# Notebook: a minibinder on a MORN repeat-containing protein

The binder covers a sheet-like face of the target, where strands expose greasy and aromatic side chains with charged ones around them. The target is a MORN repeat-containing protein from Marseilleviridae, and the sequence used may be only one domain of it. The binder is a 67-residue minibinder. All structures and binding effects described here were computed; nothing was measured at the bench, so whether any design binds is unknown.

Target sequence: MHRFLYRKELLSFSLLFPQELEVRKTSKSFLWTIENEPRLSDVTKEAESIEKTFSYIKGTKVRHGPFKVKKKTLTTRYNVSDDWYHISKVSGFYVRGKLEGTKTSKTFSGEKNRVMERATTETEYHCGLLDGIQETVNFRGKVLRKILYAKGRFIKNIHVS

Starting binder sequence: GVKLRFEYESDTDDEEDLAFFLHALKKLGRHIKGFSKEDKQKIYDYLKNKFKDPNKQKLIDEVFSQL

The two are predicted to dock like this:
């Protein structure tokens, strides 16, 4: 089966054998604050949260179907006017406990009202193994990295930036 | 020393909670250049009493050997 034009068909194949699915959502967060005599740019506060949504075969712990993970980190430094944020969003699909198809990772970071860094990484999986292209692009669409894998093994770097 | 406030929230009470809590402690420990012996013991005792599962007990021991 050809992979480049038929990713939707790979997902449709898993749906041809439907399972009763259960969506589970979880969230966790921490906050710490350091009250001492800090030096310029010392971290004085950090808040982090993670939200996870996974699809499972009902009544089991076997992942099957789409998933999303969002992580947000906010860092405060002494005598630095704006907090620094970092947001990571990951999504993808499981087939009977193994990653299948495209896993997409998006990262955003910057100051309170300004996105200063943004990147998207797409990674191809088959039966839980890296199989195909892993590609990272910046916000302008420039390819920063492109790597070919086969059955979990690194084959070659297609693009170096 | 260092005055600390630490808050943790979770809608689950599973093995991922412990891992996330330990991740947060590692980050904090780096920022304060290590925990005092007294603080390490208090946190360790709290975690060992809260998480009785043998695998979680082992994870706590592993992480605290590095703090």
């Amino acid at each position: 089966m050809h992979r480049f034009l038929y990713r939707k068909e790979l997902l449709s194949f898993s749906l041809l054998f439907p399972q009763e699915l259960e969506v589970r959502k979880t969230s966790k967060s921490f906050l710490w604050t350091i009250e001492n005599e800090p030096r310029l740019s010392d971290v004085t506060k950090e808040a982090e949260s993670i939200e996870k949504t996974f699809s499972y075969i009902k009544g089991t712990k076997v992942r099957h179907g789409p998933f999303k993970v969002k992580k947000k980190t906010l860092t405060t430094r002494y005598n630095v006017s704006d907090d620094w944020y970092h947001i990571s969003k990951v999504s993808g699909f499981y087939v009977r406990g193994k990653l299948e198809g495209t896993k997409t990772s998006k990262t955003f970071s910057g100051e309170k009202n300004r996105v200063m860094e943004r990147a998207t990484t797409e990674t191809e999986y088959h039966c839980g193994l890296l199989d195909g292209i892993q590609e990272t692009v910046n916000f302008r669409g420039k390819v920063l990295r492109k790597i070919l894998y086969a059955k979990g093994r690194f084959i070659k770097n297609i693009h170096v930036s | 020393g260092v005055k600390l406030r630490f808050e943790y929230e979770s809608d689950t009470d599973d093995e991922e909670d412990l891992a996330f809590f330990l991740h947060a402690l590692k980050k904090l420990g780096r920022h304060i250049k290590g925990f005092s012996k007294e603080d390490k013991q208090k946190i360790y005792d709290y975690l060992k009493n809260k998480f009785k599962d043998p695998n979680k007990q082992k994870l706590i021991d592993e992480v605290f050997s590095q703090l």

In the starting model, the binder's first strand paired backbone to backbone with target residues S27 to E35. Its first helix lay over F30, W32, I34 and I50 of the target. Around that greasy centre sat target lysines K28 and K52 and glutamates E35 and E48, which met oppositely charged binder residues. Each mutant below was built on the best design so far and compared with it.

## E9Y and D11K

Binder E9, on the first strand, made a backbone H-bond with target S29. D11, in the loop after it, packed against T26 and S27 and held S27 through both backbone and side chain. This mutant made both residues larger and removed both negative charges.

Looking at E9Y with D11K, the predicted binding verdict was strongly unfavorable, and the swaps were dropped. The model gave no reliable placement for the new side chains. One possible reason is that K11 brought positive charge close to target K25 and K28, but the pair was not separated.

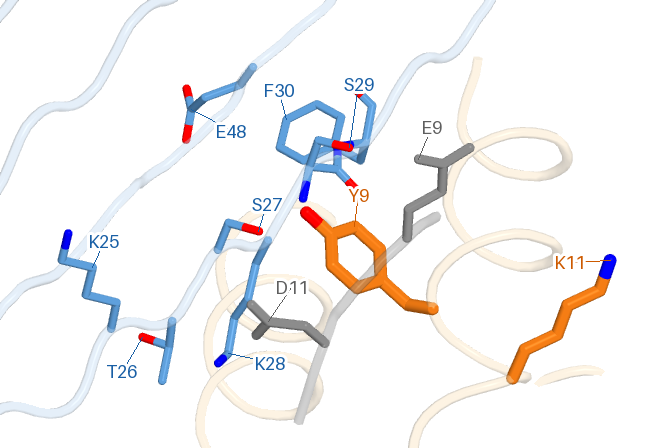
E9Y and D11K laid onto the earlier design's pose, near target K25, S27 and K28, with the old side chains gray, the new ones orange and the target's residues blue. Here and below, any dashes link polar atoms that lie close in one sampled model; the text follows the consensus of the predictions, so the two can differ.

## Y8M and F20I

Y8, on the strand, came only loosely near K28, S29 and F30. F20, on the helix, packed its ring against K28, S29, F30 and I50. Both aromatic residues became aliphatic ones.

The Y8M and F20I mutant should bind the target far less tightly than the best design so far, by prediction, so that design stayed. No new contacts could be read with confidence. Loss of the broad F20 ring probably contributed, though Y8M may have too.

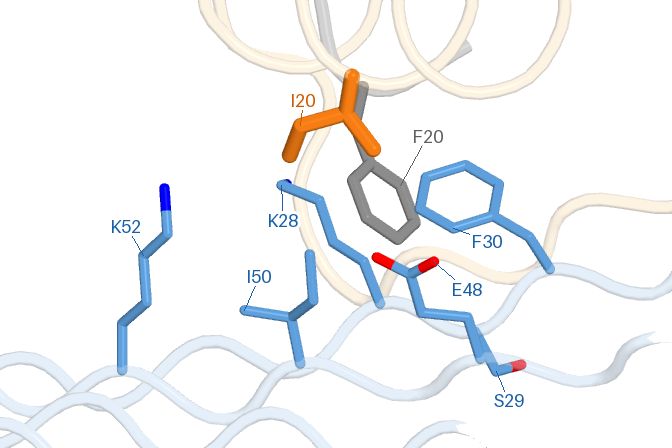
F20I beside target K28, S29, F30 and I50.

## F6Y

F6 sat on the strand with its ring against target F30 and W32. The swap kept the ring and added a hydroxyl.

The predicted verdict on F6Y was reduced binding, and F6 was kept. The pose was too uncertain to list new contacts. A likely reason is that the polar hydroxyl was poorly suited to such aromatic surroundings.

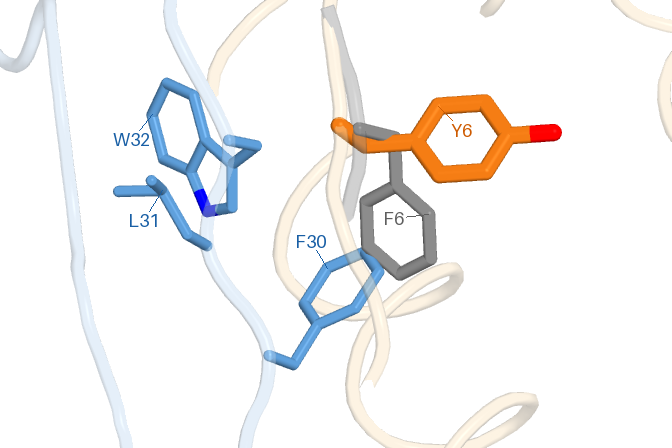
F6Y beside target F30, L31 and W32.

## F20L and A24L

Here F20 changed again, this time to leucine, together with A24 one helical turn further on. F20 packed on K28, S29, F30 and I50; the small A24 packed on F30.

Adding F20L and A24L to the binder should make binding much weaker, the model predicted, and neither was carried forward. The new contacts could not be placed reliably. Position 20 lost its aromatic ring while position 24 gained bulk, and either change could have disturbed the packing around F30.

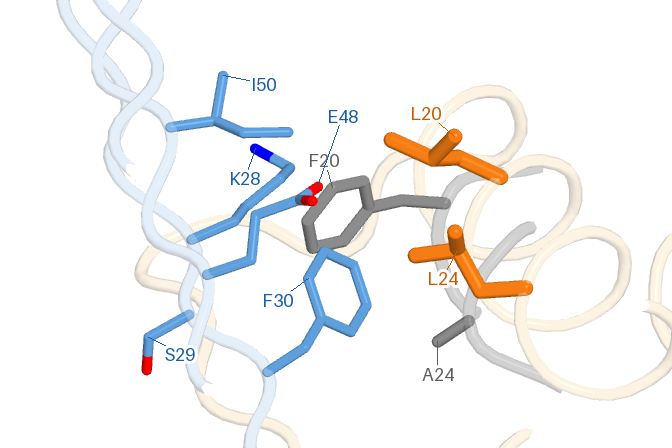
F20L and A24L beside target K28, F30 and I50.

## K27I and L28F

K27, on the helix, formed a salt bridge with target E48. Its neighbour L28 packed on W32 and I34. The mutant replaced the charge with a greasy side chain and the leucine with a ring.

When K27I and L28F were put into the binder, predicted affinity for the target fell, leaving the best design so far unchanged. The model was unsure of the new arrangement. Isoleucine cannot form a salt bridge with E48, which is a plausible part of the cost; the effect of L28F remained unresolved.

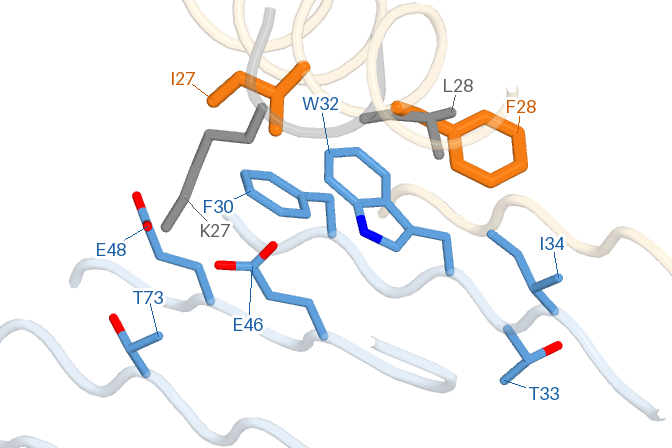
K27I and L28F near target W32, I34, E46 and E48.

## E16D and H23F

E16, near the start of the helix, formed a salt bridge with target K52. H23, further along, made an H-bond to E48. The first swap shortened an acid, and the second exchanged a polar ring for a nonpolar one.

Looking at E16D with H23F, the predicted binding verdict was unfavorable, and both were set aside. No trustworthy new contacts emerged. Phenylalanine's side chain cannot H-bond to E48, and the shorter acid may have reached K52 less well, but the two effects could not be told apart.

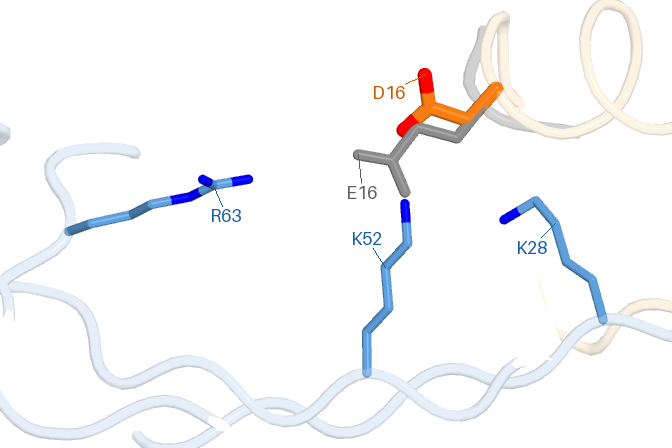
E16D near target K28, K52 and R63.

## F6V and H23Y

Both positions were revisited in one mutant. F6 packed on F30 and W32, while H23 held E48 through an H-bond. Valine made position 6 smaller, and tyrosine gave position 23 a larger ring with a hydroxyl.

The F6V and H23Y mutant should bind the target about as well as the best design so far, according to the prediction, and it was not carried forward. V6 still packed on W32 but no longer on F30. Y23 kept the H-bond to E48 and also packed on it, while the backbone of H31 gained an H-bond to S41. These gains may have offset the smaller contact at position 6.

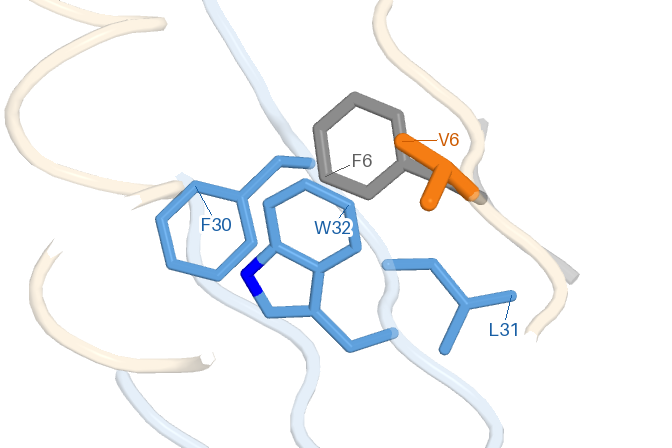
F6V beside target F30, L31 and W32.

## K3R and H31E

K3, on the strand, made a backbone H-bond with target E35. H31, on the helix, packed on W32 and V43. One swap kept a positive charge; the other replaced histidine with an acid.

The predicted verdict on K3R with H31E was improved binding, and this mutant became the best design so far. R3 kept its backbone bond and also packed on E35. E31 still packed on W32 and V43, and added S41 through both packing and an H-bond. V2 now packed on L40. The extra polar contact with S41 is a likely contributor, but the pair was not split.

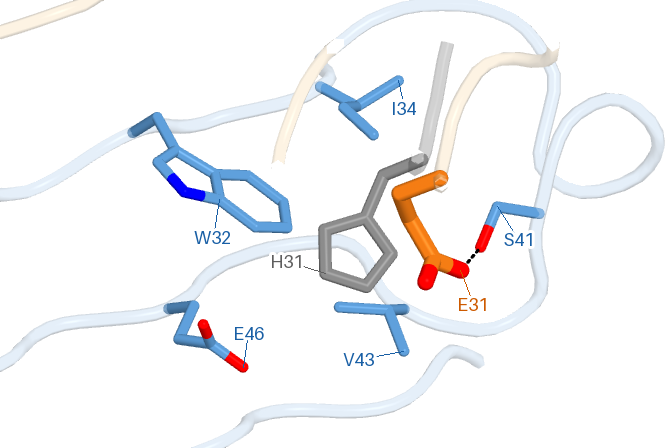
H31E near target W32, S41 and V43.

## D17F and L28F

On the new background, D17 formed a salt bridge with target K28, and L28 packed on W32 and I34. Both helix residues became phenylalanine.

Adding D17F and L28F to the binder should make binding much weaker, by prediction, and the best design so far was retained. The model gave no dependable contacts for either ring. Losing the negative charge opposite K28 is a reasonable explanation. L28F had now appeared in two unfavorable pairs, without being tested alone.

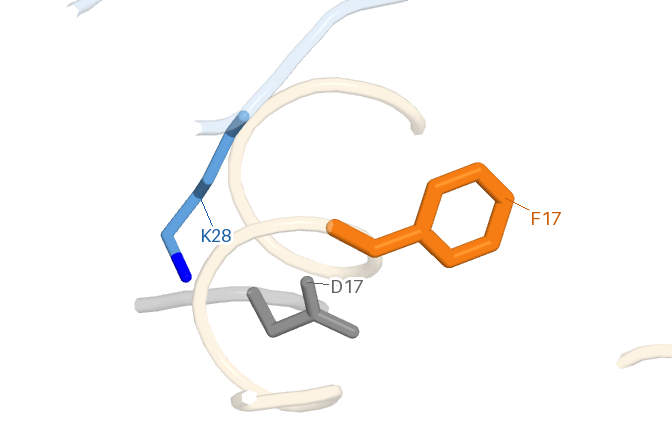
D17F laid onto the earlier design's pose, near target K28.

## D17Q

This mutant changed D17 alone. Glutamine is polar but uncharged, so it could not keep the salt bridge with target K28.

When D17Q was put into the binder, predicted affinity for the target fell sharply, and the aspartate stayed. The new side chain could not be placed with confidence. With only one residue changed, the loss belonged to this swap, and the missing negative charge is the likeliest reason.

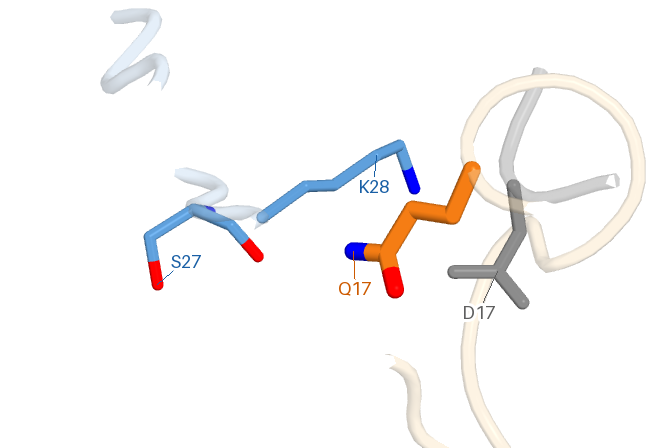
D17Q laid onto the earlier design's pose, near target S27 and K28.

## E9A

E9 paired with target S29 through its backbone, and its side chain made no listed contact. Alanine removed nearly all of that side chain.

Looking at E9A, the predicted binding verdict was neutral, and the best design so far kept E9. A9 made the same backbone H-bond with S29. This suggests that the glutamate side chain contributed little here.

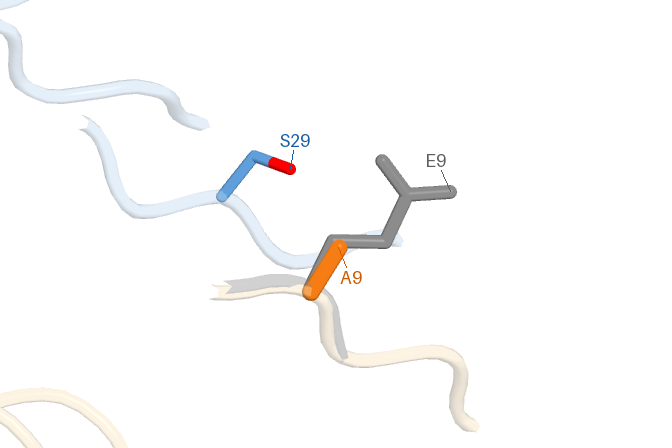
E9A beside target S29.

## E16Y

E16 formed its salt bridge with target K52. Tyrosine replaced the acid with a bulky, uncharged ring.

The E16Y mutant should bind the target far less tightly than the best design so far, the model predicted, so it was not kept. Its contacts were too uncertain to describe. Loss of the negative charge facing K52 probably mattered most.

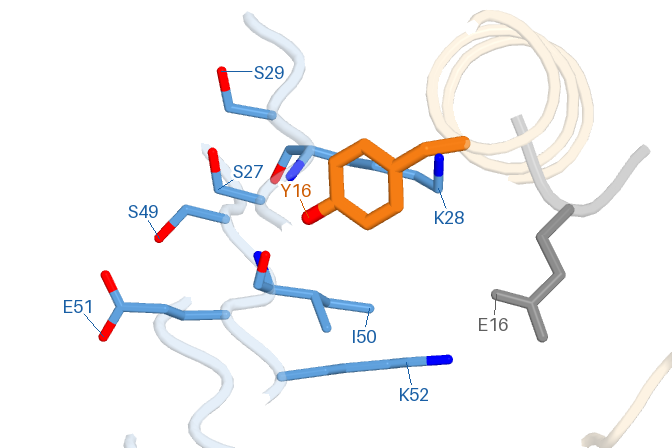
E16Y laid onto the earlier design's pose, near target K28, I50 and K52.

## D11H and I32V

D11 packed on T26 and S27, paired with S27 through its backbone, and H-bonded to S27 through its side chain. I32, on the helix, packed on I34. The swaps put a larger ring in the loop and trimmed the helix residue slightly.

The predicted verdict on D11H with I32V was reduced binding, and neither swap went forward. H11 kept the backbone bond and packed on S27, but lost the side-chain H-bonds and the T26 contact. V32 packed on I34 and L40, while S10 lost its packing on K28. The missing polar contacts at position 11 may explain the drop, though I32V was not isolated.

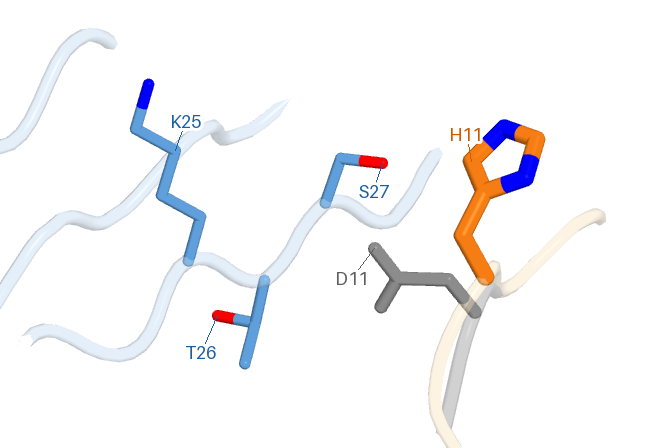
D11H near target K25, T26 and S27.

## L4F and D11N

L4, on the strand, packed on target I34. D11 had the same contacts with T26 and S27 as before. The mutant put an aromatic ring at position 4 and, at position 11, a side chain of similar size without the charge.

Adding L4F and D11N to the binder should make binding much tighter, by prediction, and this mutant became the best design so far. N11 kept its backbone pairing with S27 and its packing on T26, and its side chain now H-bonded to the backbones of both K25 and S27. F4 lay only loosely near T33, I34 and E35. V2 lost its packing on L40, and S10 its H-bond to K28. The added K25 contact at position 11 is a plausible source of the gain, but L4F could also have helped.

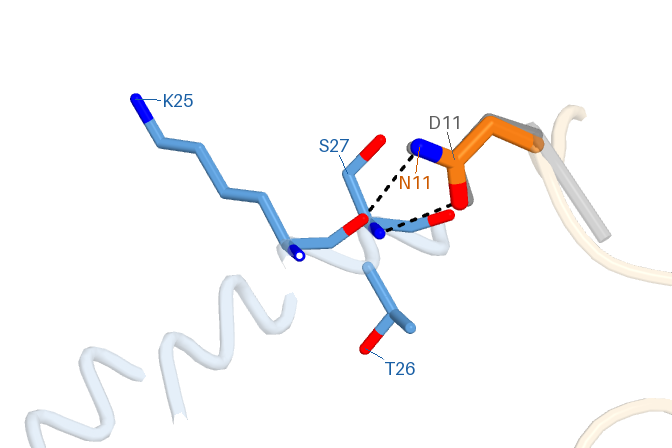
D11N near target K25, T26 and S27.

## R5N

R5 made a backbone H-bond with target T33 and a salt bridge with E35. Asparagine was shorter and had no charge.

When R5N was put into the binder, predicted affinity for the target rose, and the mutant became the best design so far. N5 kept the backbone bond with T33 but lost the salt bridge. The contacts do not explain why that should help, although the gain belonged to this swap alone.

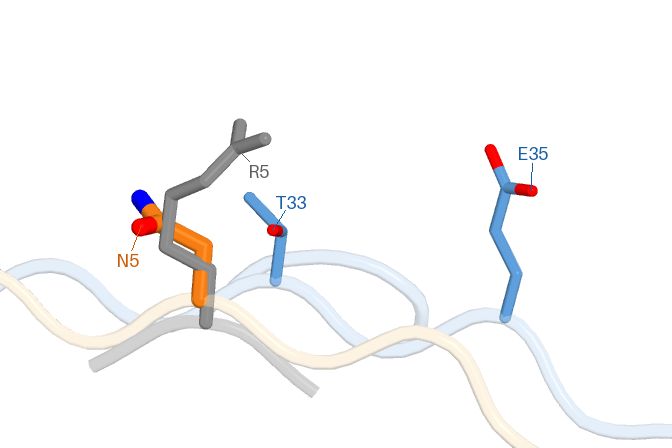
R5N near target T33 and E35.

## G34A and S36N

G34 and S36, in the loop after the first helix, came only loosely near target L40. The swaps gave the glycine a methyl group and the serine a larger amide.

Looking at G34A with S36N, the predicted binding verdict was strongly unfavorable, and the loop was left as it was. Neither new residue held a steady contact with the target. Elsewhere, G1 lost its backbone bond with E37, F4 its packing on W32, and F35 its packing on target N36, while E7 gained packing on L31. Glycine is unusually flexible, so losing it may have disturbed the loop, but the pair leaves this open.

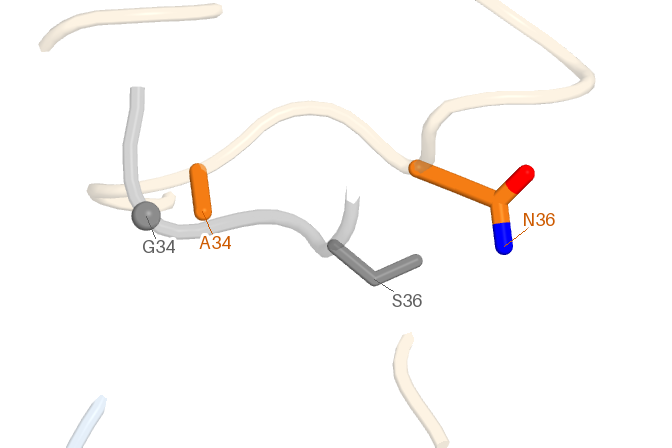
G34A and S36N, with the old binder laid onto the new pose and no target residue close enough to be drawn.

## E7M and A24G

E7 paired with target L31 through its backbone, and A24 packed on F30. The swaps replaced an acid with a greasy chain and removed alanine's methyl group.

The E7M and A24G mutant should bind the target less tightly than the best design so far, according to the prediction, and was not adopted. M7 kept the backbone bond. G24 was only loosely near F30 and W32. V2 packed on L40, Y8 packed on S29, and S10 H-bonded to the backbone of S27, but G1 lost its bond with E37 and F4 its packing on W32 and I34. The missing methyl at position 24 may have weakened the greasy contact.

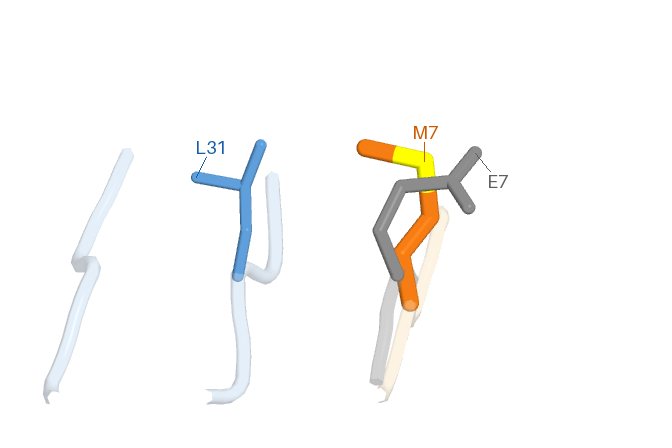
E7M beside target L31.

## The final design

The overall best was the R5N mutant, which carried K3R, L4F, R5N, D11N and H31E together. Its predicted binding was far better than the start's.

Final binder sequence: GVRFNFEYESNTDDEEDLAFFLHALKKLGREIKGFSKEDKQKIYDYLKNKFKDPNKQKLIDEVFSQL

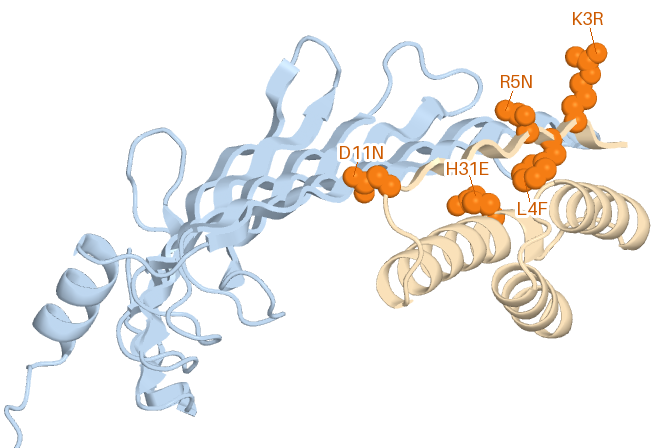
The whole final complex, with the target pale blue, the binder pale orange and the side chains that differ from the start shown as orange spheres.

## What this target wants from a binder

The predictions favor a first strand that pairs by backbone along target S27 to E37. On that strand, position 9 tolerated alanine, and position 5 did better with asparagine than with arginine. Position 3 suits arginine, which packs on E35 and forms a salt bridge with it in the final model. Position 6 should stay nonpolar: tyrosine hurt, while valine was neutral alongside H23Y. At position 11, asparagine looks best, though its gain came together with L4F; lysine and histidine both appeared in losing pairs.

On the helix, position 20 seems to want phenylalanine against F30 and I50, and position 24 a small alanine. Leucine at 28 and lysine at 27, facing E48, also look worth keeping. All four lessons rest on paired swaps.

Acids suit positions 16 and 17, near K52 and K28. The D17 salt bridge is absent from the final model's contacts, yet losing that charge was costly when tested. Position 23 should be able to H-bond to E48, and glutamate at 31 can reach S41.

The predictions advise against uncharged side chains at 16 and 17, a hydroxyl at 6, and casual changes to the loop at 34 and 36.